This site poses a mixed chemical problem: lysines, arginines and a glutamate surround nonpolar side chains and exposed backbone, so a binder must accommodate both charge and grease. The target is a bacterial DUF1330 domain-containing protein, and the binder is a nanobody, numbered sequentially along its chain. All structures and binding effects here come from computation, not measurement.

Target sequence: MTAPAYLLVEMKISDPERYKQYMAEAPAAVKAAGGEYLVRGGRHECLEGDWNPARVAMLRFPSYEAAKSFYDGQMYRAARVHRQDATDYFNMVLVEGVDAPV

Starting nanobody: QVQLVESGGGLVQAGGSLRLSCAASGFIDSVLWEAWYRQAPGKEREWVAAILYDDGSTKYADSVKGRFTISRDNAKNTVYLQMNSLKPEDTAVYYCYVMGVDEYWGQGTQVTVSA

Folding the sequences together gives this model.
Amino acid sequence: MTAPAYLLVEMKISDPERYKQYMAEAPAAVKAAGGEYLVRGGRHECLEGDWNPARVAMLRFPSYEAAKSFYDGQMYRAARVHRQDATDYFNMVLVEGVDAPV
Amino acid sequence: QVQLVESGGGLVQAGGSLRLSCAASGFIDSVLWEAWYRQAPGKEREWVAAILYDDGSTKYADSVKGRFTISRDNAKNTVYLQMNSLKPEDTAVYYCYVMGVDEYWGQGTQVTVSA
Repeated sequence: MTAPAYLLVEMKISDPERYKQYMAEAPAAVKAAGGEYLVRGGRHECLEGDWNPARVAMLRFPSYEAAKSFYDGQMYRAARVHRQDATDYFNMVLVEGVDAPV
Repeated sequence: QVQLVESGGGLVQAGGSLRLSCAASGFIDSVLWEAWYRQAPGKEREWVAAILYDDGSTKYADSVKGRFTISRDNAKNTVYLQMNSLKPEDTAVYYCYVMGVDEYWGQGTQVTVSA
């Protein structure tokens, strides 16, 4: 049994026209690697502390290796070009999940 | 299903003003930005203005800077495009656009500026 992995993403869009193309292409790269969006810019609020991201995304992949293959793969590299210089910040963290509950 | 409905288009003399409105008929999840596009006869659709939902900042195409103003009324769930000092080259069908989880387009409203 392989633990799932997650991408935790936050960003602030500065160029909607360029970012629009990234949003059109990135989901195909996610799907090709067996990933799925769990959060894609859904409503959010800061309940405690000082972290107030402009937009949050969260993705699940079947394994840590699948998530790395997604990030390093040709499909995502092509999509990623479109977000270059289109955000004030873009932070993406790969995190290994726990195994299925017992 | 969400629909975007534009209004306020029409015929106006050069130098005149129009105010376009775009109202959404339902809930749009996680709006990121709203925008106006336009398409003149025989030309490709071009971006005109955008307003970012998170901080209300606005952006404009060079051809309309200083003449057009995009704004939003959250209580009415409506976005506006105030168009001043209109020129014949502003003649086009104007489209409302919303990017949220999905993207939405309006049907368009005709603006015609006569010499």

At the start, the nanobody's CDR1 places Leu32 and Trp33 against a patch that includes target Ile13 and Met23. In CDR2, Asp54 and Asp55 form salt bridges with target Lys12. Framework residues Tyr37 and Trp47 meet target Glu17, while Tyr97 and Met99 in CDR3 rest on target Lys20 and Met23, respectively. Mutations always refer to the binder.

## Variant 1

Does binding survive Leu32Val/Asp55Ile intact?

No, it is predicted to weaken. Leu32 packs against target Ile13, Met23 and Arg55, and Asp55 pairs with target Lys12. The variant has no reliable placement, so its contacts are unknown. Either the shorter side chain or the lost charge could be responsible. The starting design remains the running best.

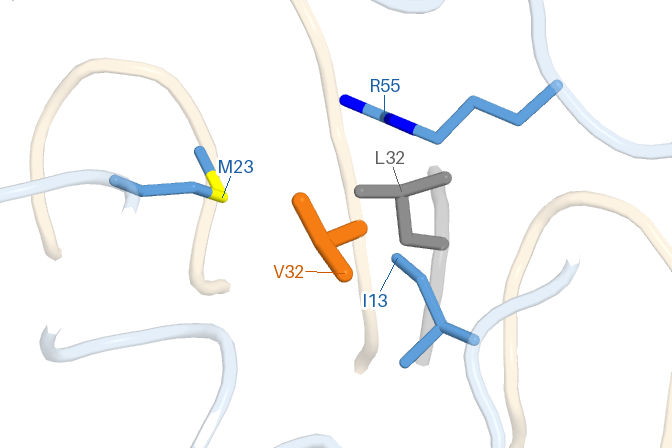
Leu32Val beside target Ile13, Met23 and Arg55, with the old side chain gray, the new one orange and target residues blue. Dashes in these pictures mark polar contacts in a single prediction; the discussion ignores those that don't recur across predictions.

## Variant 2

Does the Val31Ile variant bind the target less well than the running best?

No, it is predicted to bind about as well. Val31, in CDR1, has no steady contact, and the longer isoleucine only grazes target Arg55. Neighboring Ser30 loses its packing on target Gly41 and its hydrogen bond to the Gly42 backbone. The extra carbon seems to offer no net benefit and is not kept.

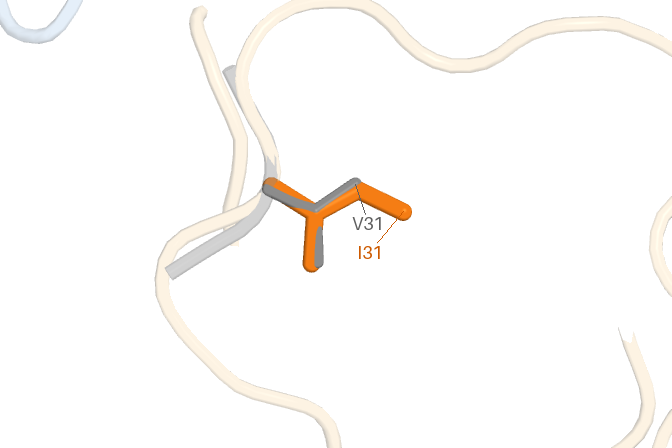
Val31Ile, with no target residue close enough to draw.

## Variant 3

Is Leu52Met/Tyr97Phe expected to improve, impair or maintain binding?

It is predicted to improve binding. In CDR2, Leu52 touches only target Pro16, whereas the longer, flexible methionine also reaches Ile13. Phe97 lies against target Lys20 as the tyrosine did. Elsewhere, binder Lys59 gains packing on target Ser14 and Pro16, and binder Glu103 gains a salt bridge with Lys20. Fuller nonpolar coverage and the new charge pair may both help, though neither mutation can be credited alone. Both enter the running best.

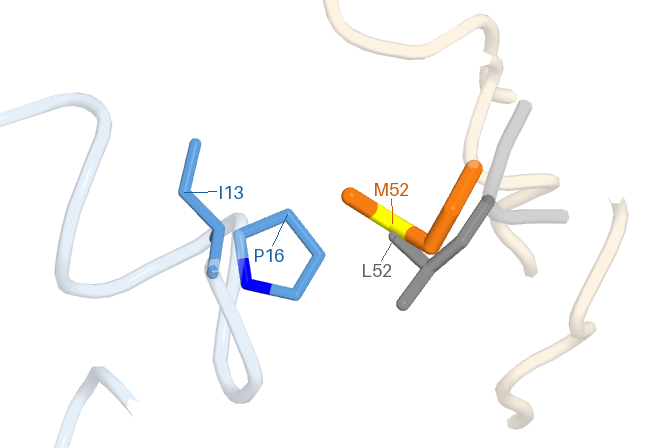
Leu52Met beside target Ile13 and Pro16.

## Variant 4

With Ala50Leu/Asp54Trp, does the binder become less sticky toward the target?

Yes, far less sticky, by prediction. In CDR2, Ala50 just brushes target Pro16, while Asp54 pairs with target Lys12 and rests against target Ala54. No convincing complex emerges for the variant. Both mutations add bulk and one removes a charge, so crowding and a lost salt bridge are plausible causes. Neither is kept.

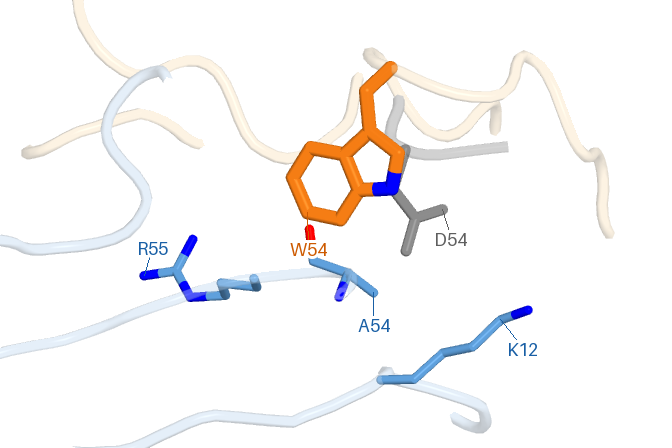
Asp54Trp beside target Lys12, Ala54 and Arg55.

## Variant 5

Is Val31Asp/Asp55Ser a gain, a loss or neutral for binding?

It is a large predicted loss. In the running best, the backbone of Val31 hydrogen-bonds to target Arg55, and binder Asp55 pairs with target Lys12. The variant's position on the target is uncertain. This second setback involving Asp55 suggests that its charge matters and that an aspartate at 31 cannot stand in, although the new aspartate could itself be harmful. The pair is dropped.

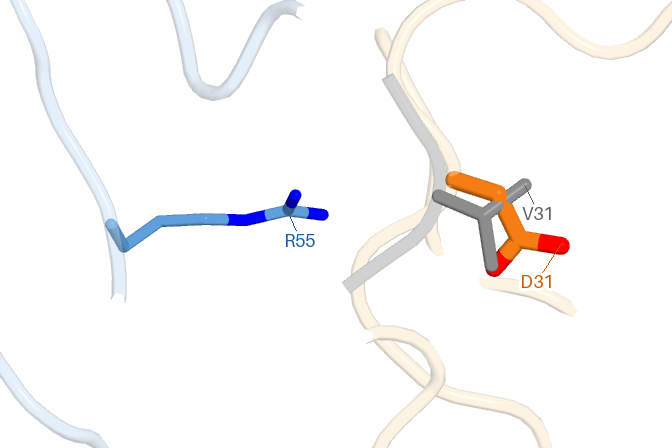
Val31Asp beside target Arg55.

## Variant 6

Does Lys59Asp make a better, worse or equivalent binder?

It makes a worse binder in the prediction. Lys59, in CDR2, lies along target Ser14 and Pro16, but the short aspartate holds no steady contact. The binder also shifts. Its Trp33 loses target Ile13 and Lys20, and its Leu32 trades target Arg55 for Lys20. New contacts from binder Ser30 to target Arg40 and binder Asp54 to target Arg55 apparently do not compensate. Lysine's long hydrocarbon stem may help seat the binder, and it stays.

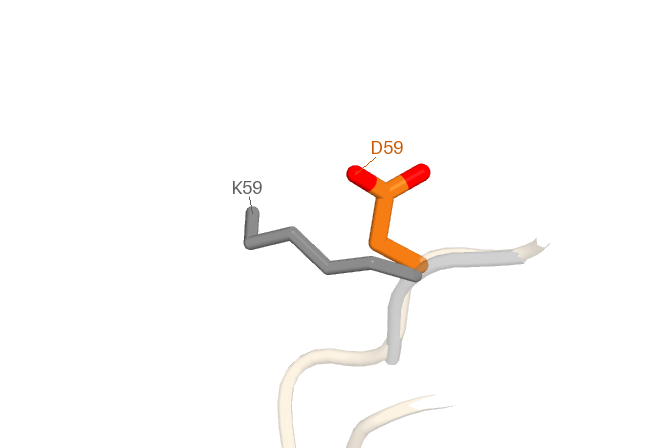
Lys59Asp, with the old binder laid onto the new pose and no target residue near enough to draw.

## Variant 7

Does binding come through Phe97Tyr/Glu103Arg intact?

No, it is predicted to weaken sharply. Both CDR3 residues lie against target Lys20, and Glu103 also forms a salt bridge with it. The variant cannot be placed with confidence. Since the starting design tolerates Tyr97, the likelier cause is the arginine, which would turn attraction to Lys20 into repulsion. The running best is unchanged.

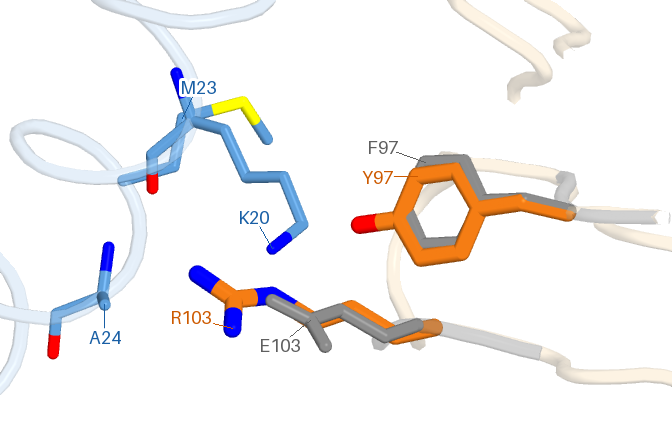
Glu103Arg and Phe97Tyr near target Lys20, Met23 and Ala24, with the variant laid onto the earlier design's pose.

## Variant 8

Does Ser30Asn/Met52Ile bind less well than the running best?

Yes, it is expected to bind less well. Ser30 hydrogen-bonds to the backbone of target Arg40 and Gly42 and packs against Gly41, whereas Asn30 only skims that region. Ile52 keeps target Pro16 but loses Ile13, and binder Ala50 takes over from Lys59 on Pro16. Binder Asp54 switches its salt bridge from target Lys12 to Arg55. Looser contact in both loops may explain the decline, and the pair is not kept.

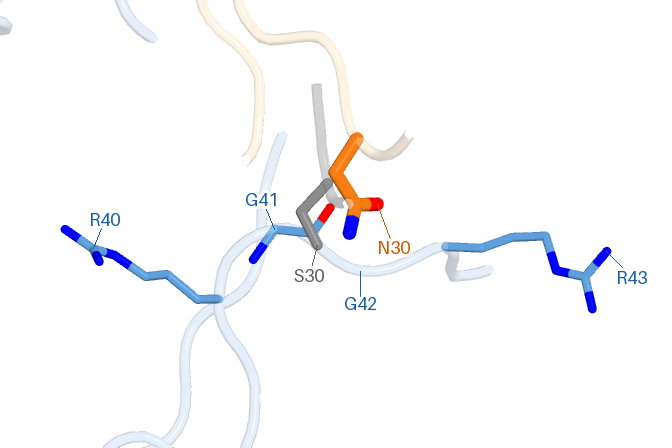
Ser30Asn beside target Arg40, Gly41, Gly42 and Arg43.

## Variant 9

Would you expect Leu32Met/Met52Ile to improve, impair or maintain binding?

It is predicted to maintain binding. Met32 keeps leucine's contacts with target Met23 and Arg55 and adds Ile13 and Tyr19. Ile52 again loses Ile13, binder Asp54 again switches to target Arg55, and Ala50 gains Pro16, while binder Lys59 stops packing on target Ser14 and Pro16. The reach of Met32 may offset those losses. The running best stands.

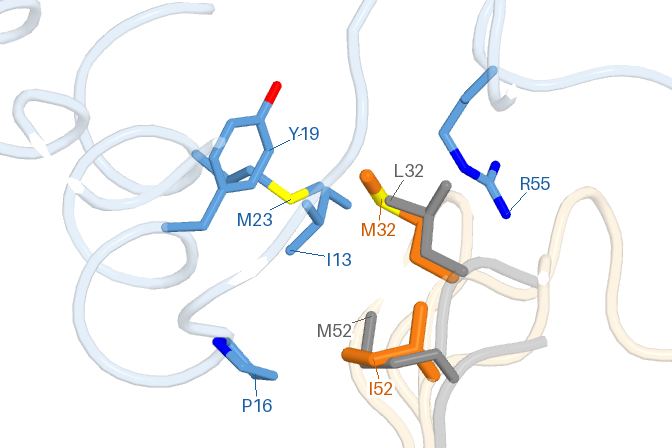
Leu32Met and Met52Ile beside target Ile13, Pro16, Tyr19, Met23 and Arg55.

## Variant 10

Does Ser30Asn/Tyr53Ala leave the binder less sticky?

No, it is predicted to become stickier. Asn30 keeps the packing on target Gly41 but lacks serine's hydrogen bonds to the target backbone. Tyr53, in CDR2, only grazes target Arg55, and alanine makes no steady contact. These contacts do not explain the gain. Since Asn30 also appears in a weaker variant, removing the ring may be what helps, but that is not tested alone. Both mutations are carried forward.

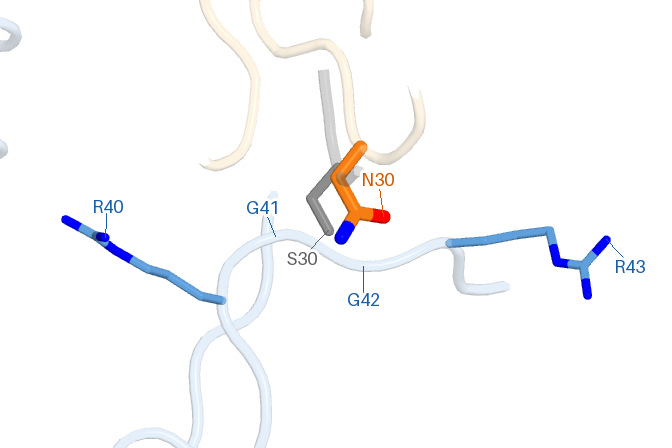
Ser30Asn next to target Arg40, Gly41, Gly42 and Arg43.

## Variant 11

Would you label Asp54Trp/Phe97Ile a gain, a loss or neutral?

It is a large computed loss. The mutations remove the carboxylate of Asp54 from target Lys12 and the flat ring of Phe97 from target Lys20, and no dependable binding arrangement results. Trp54 now features in two steep declines, which casts suspicion on it, although each has a second mutation. Neither change is kept.

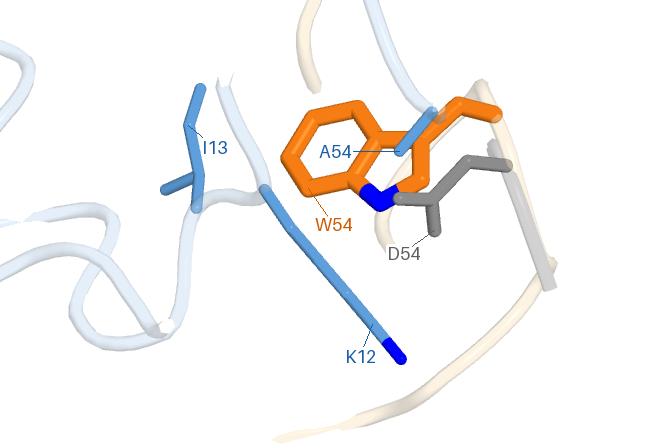
Asp54Trp beside target Lys12, Ile13 and Ala54.

## Variant 12

Is Leu32Ala better, worse or equivalent as a binder?

It is predicted to be better. Leu32 packs against target Met23 and Arg55, while alanine makes only glancing contact with Ile13 and Arg55. Next door, however, binder Trp33 gains target Tyr19. Trimming the side chain may let the tryptophan settle more fully into the patch. If so, the earlier decline with Val32 could reflect its branched shape or the accompanying loss of Asp55. Ala32 joins the running best.

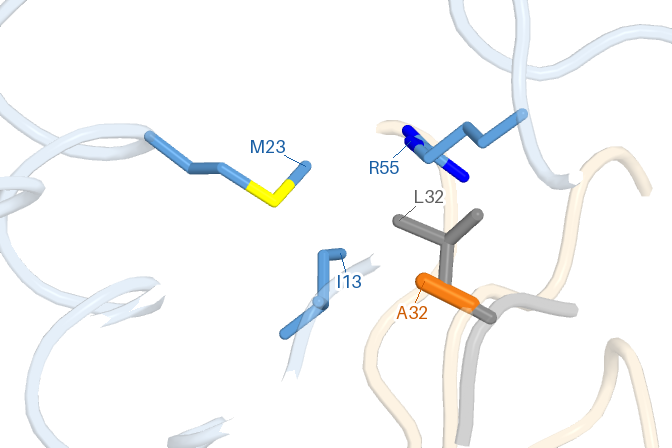
Leu32Ala beside target Ile13, Met23 and Arg55.

## Variant 13

Does binding survive Val101Leu/Asp102Tyr intact?

Yes, and it is predicted to improve. In CDR3, Val101 hydrogen-bonds to target Arg40 through its backbone, whereas Leu101 packs against that residue. Neither Asp102 nor Tyr102 has a steady contact, and binder Met99 loses a contact with target Lys20. Leucine plausibly suits arginine's hydrocarbon stem, though an indirect effect of Tyr102 cannot be excluded. Both are carried forward.

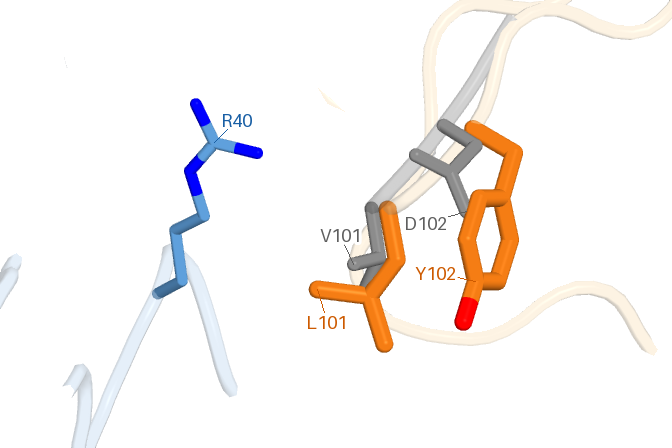
Val101Leu and Asp102Tyr, shown with target Arg40.

## Variant 14

Does Ala53Phe/Leu101Val bind less well than the running best?

Yes, far less well, according to the prediction. Val101 gives up packing on target Arg40 and restores the backbone hydrogen bond. Phe53, like alanine, finds no steady partner. Binder Asn30 moves its hydrogen bond from the backbone of target Arg40 to that of Gly42, and binder Asp54 loses target Ala54. The pair roughly undoes parts of two earlier gains, but the contacts do not fully explain so large a drop. It is discarded.

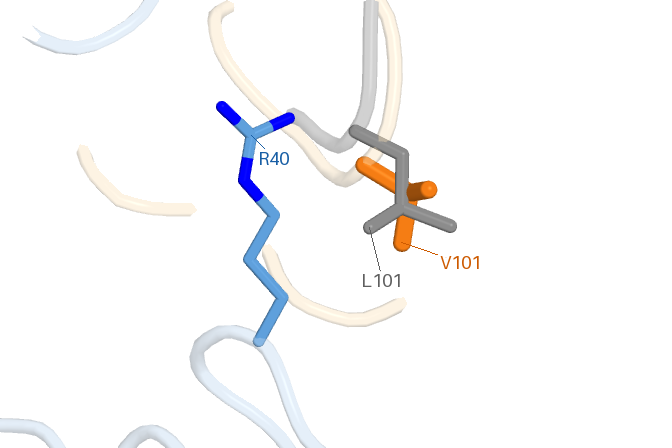
Leu101Val beside target Arg40.

## Variant 15

What is your prediction for Ala32Asp/Trp33Lys: improved, impaired or maintained binding?

Binding is predicted to be much impaired. Ala32 sits lightly by target Ile13 and Arg55, and Trp33 spans target Ile13, Pro16, Tyr19, Lys20 and Met23. The variant yields no trustworthy complex. Losing the broad ring and bringing charges onto a largely nonpolar patch would both be costly, so either may contribute. The running best holds.

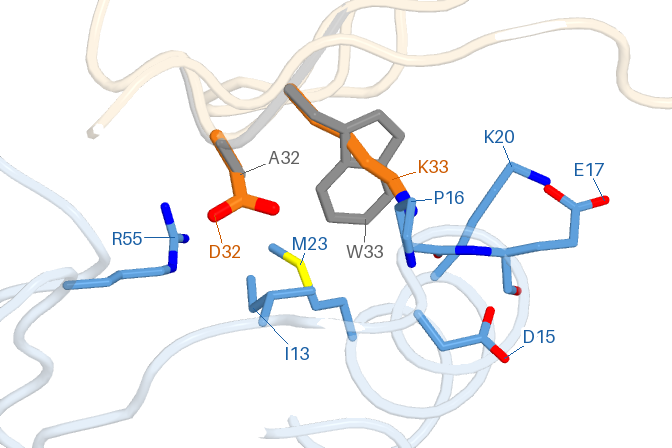
Trp33Lys and Ala32Asp near target Ile13, Asp15, Pro16, Glu17, Lys20, Met23 and Arg55, with the variant laid onto the earlier design's pose.

## Variant 16

With Asp54Leu/Leu101Gly, does the binder lose stickiness?

Yes, it is predicted to lose a great deal. Leu54 touches target Lys12 but cannot form aspartate's salt bridge, and it loses target Ala54. Gly101 only brushes target Arg40 and Gly41, with no side chain to replace leucine's packing. Binder Asn30 shifts its hydrogen bonding from the backbone of target Arg40 to Gly41 and Gly42, and binder Trp33 loses target Tyr19. Weakening two separate anchors probably explains the result, and neither mutation is kept.

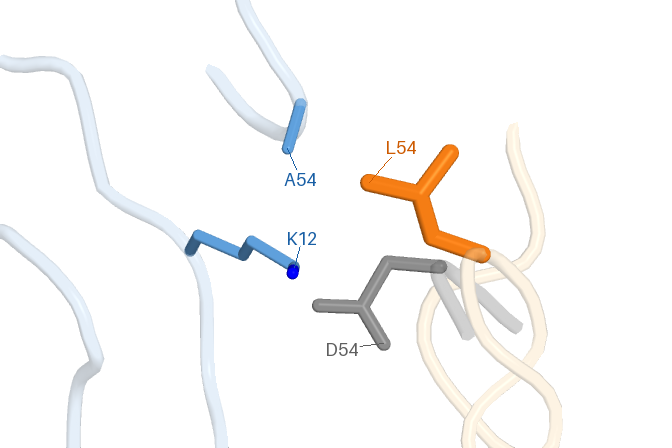
Asp54Leu beside target Lys12 and Ala54, with the old binder laid onto the new pose.

## What the predictions favor

The best design overall is variant 13, carrying Ser30Asn/Leu32Ala/Leu52Met/Tyr53Ala/Tyr97Phe/Val101Leu/Asp102Tyr. It is predicted to bind far better than the starting nanobody, with a confidently modelled interface.

Final nanobody: QVQLVESGGGLVQAGGSLRLSCAASGFIDNVAWEAWYRQAPGKEREWVAAIMADDGSTKYADSVKGRFTISRDNAKNTVYLQMNSLKPEDTAVYYCFVMGLYEYWGQGTQVTVSA

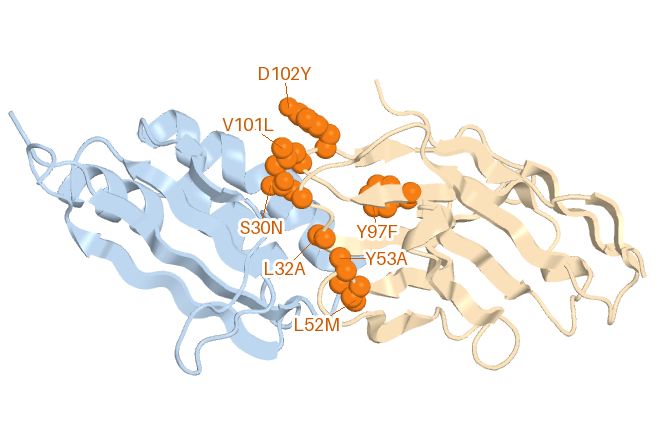
The final complex, with the target pale blue, the binder pale orange and side chains that differ from the start as orange spheres.

The predictions favor a nonpolar center. Binder Trp33 covers the patch around target Ile13, Pro16, Tyr19 and Met23, supported by flexible Met52 and by Met99. A small alanine at 32 is the only improvement traced to a single mutation. Alanine also appears preferable to a ring at 53.

Around that center, the predictions favor matching charge and covering the stems of long side chains. Binder Asp54 and Asp55 pair with target Lys12, Glu103 and Phe97 share target Lys20, and Leu101 lies against target Arg40. Binder Lys59 packs along target Ser14 and Pro16 and hydrogen-bonds to the Ser14 backbone, while Asn30 bonds to the Arg40 backbone. Binder Tyr37 and Trp47 meet target Glu17, though neither is tested.

The changes to avoid are aspartate at 59 and, on the less certain evidence of paired mutations, uncharged replacements at 54 or 55, a positive charge at 103, charges at 32 and 33, and a shorter side chain at 101.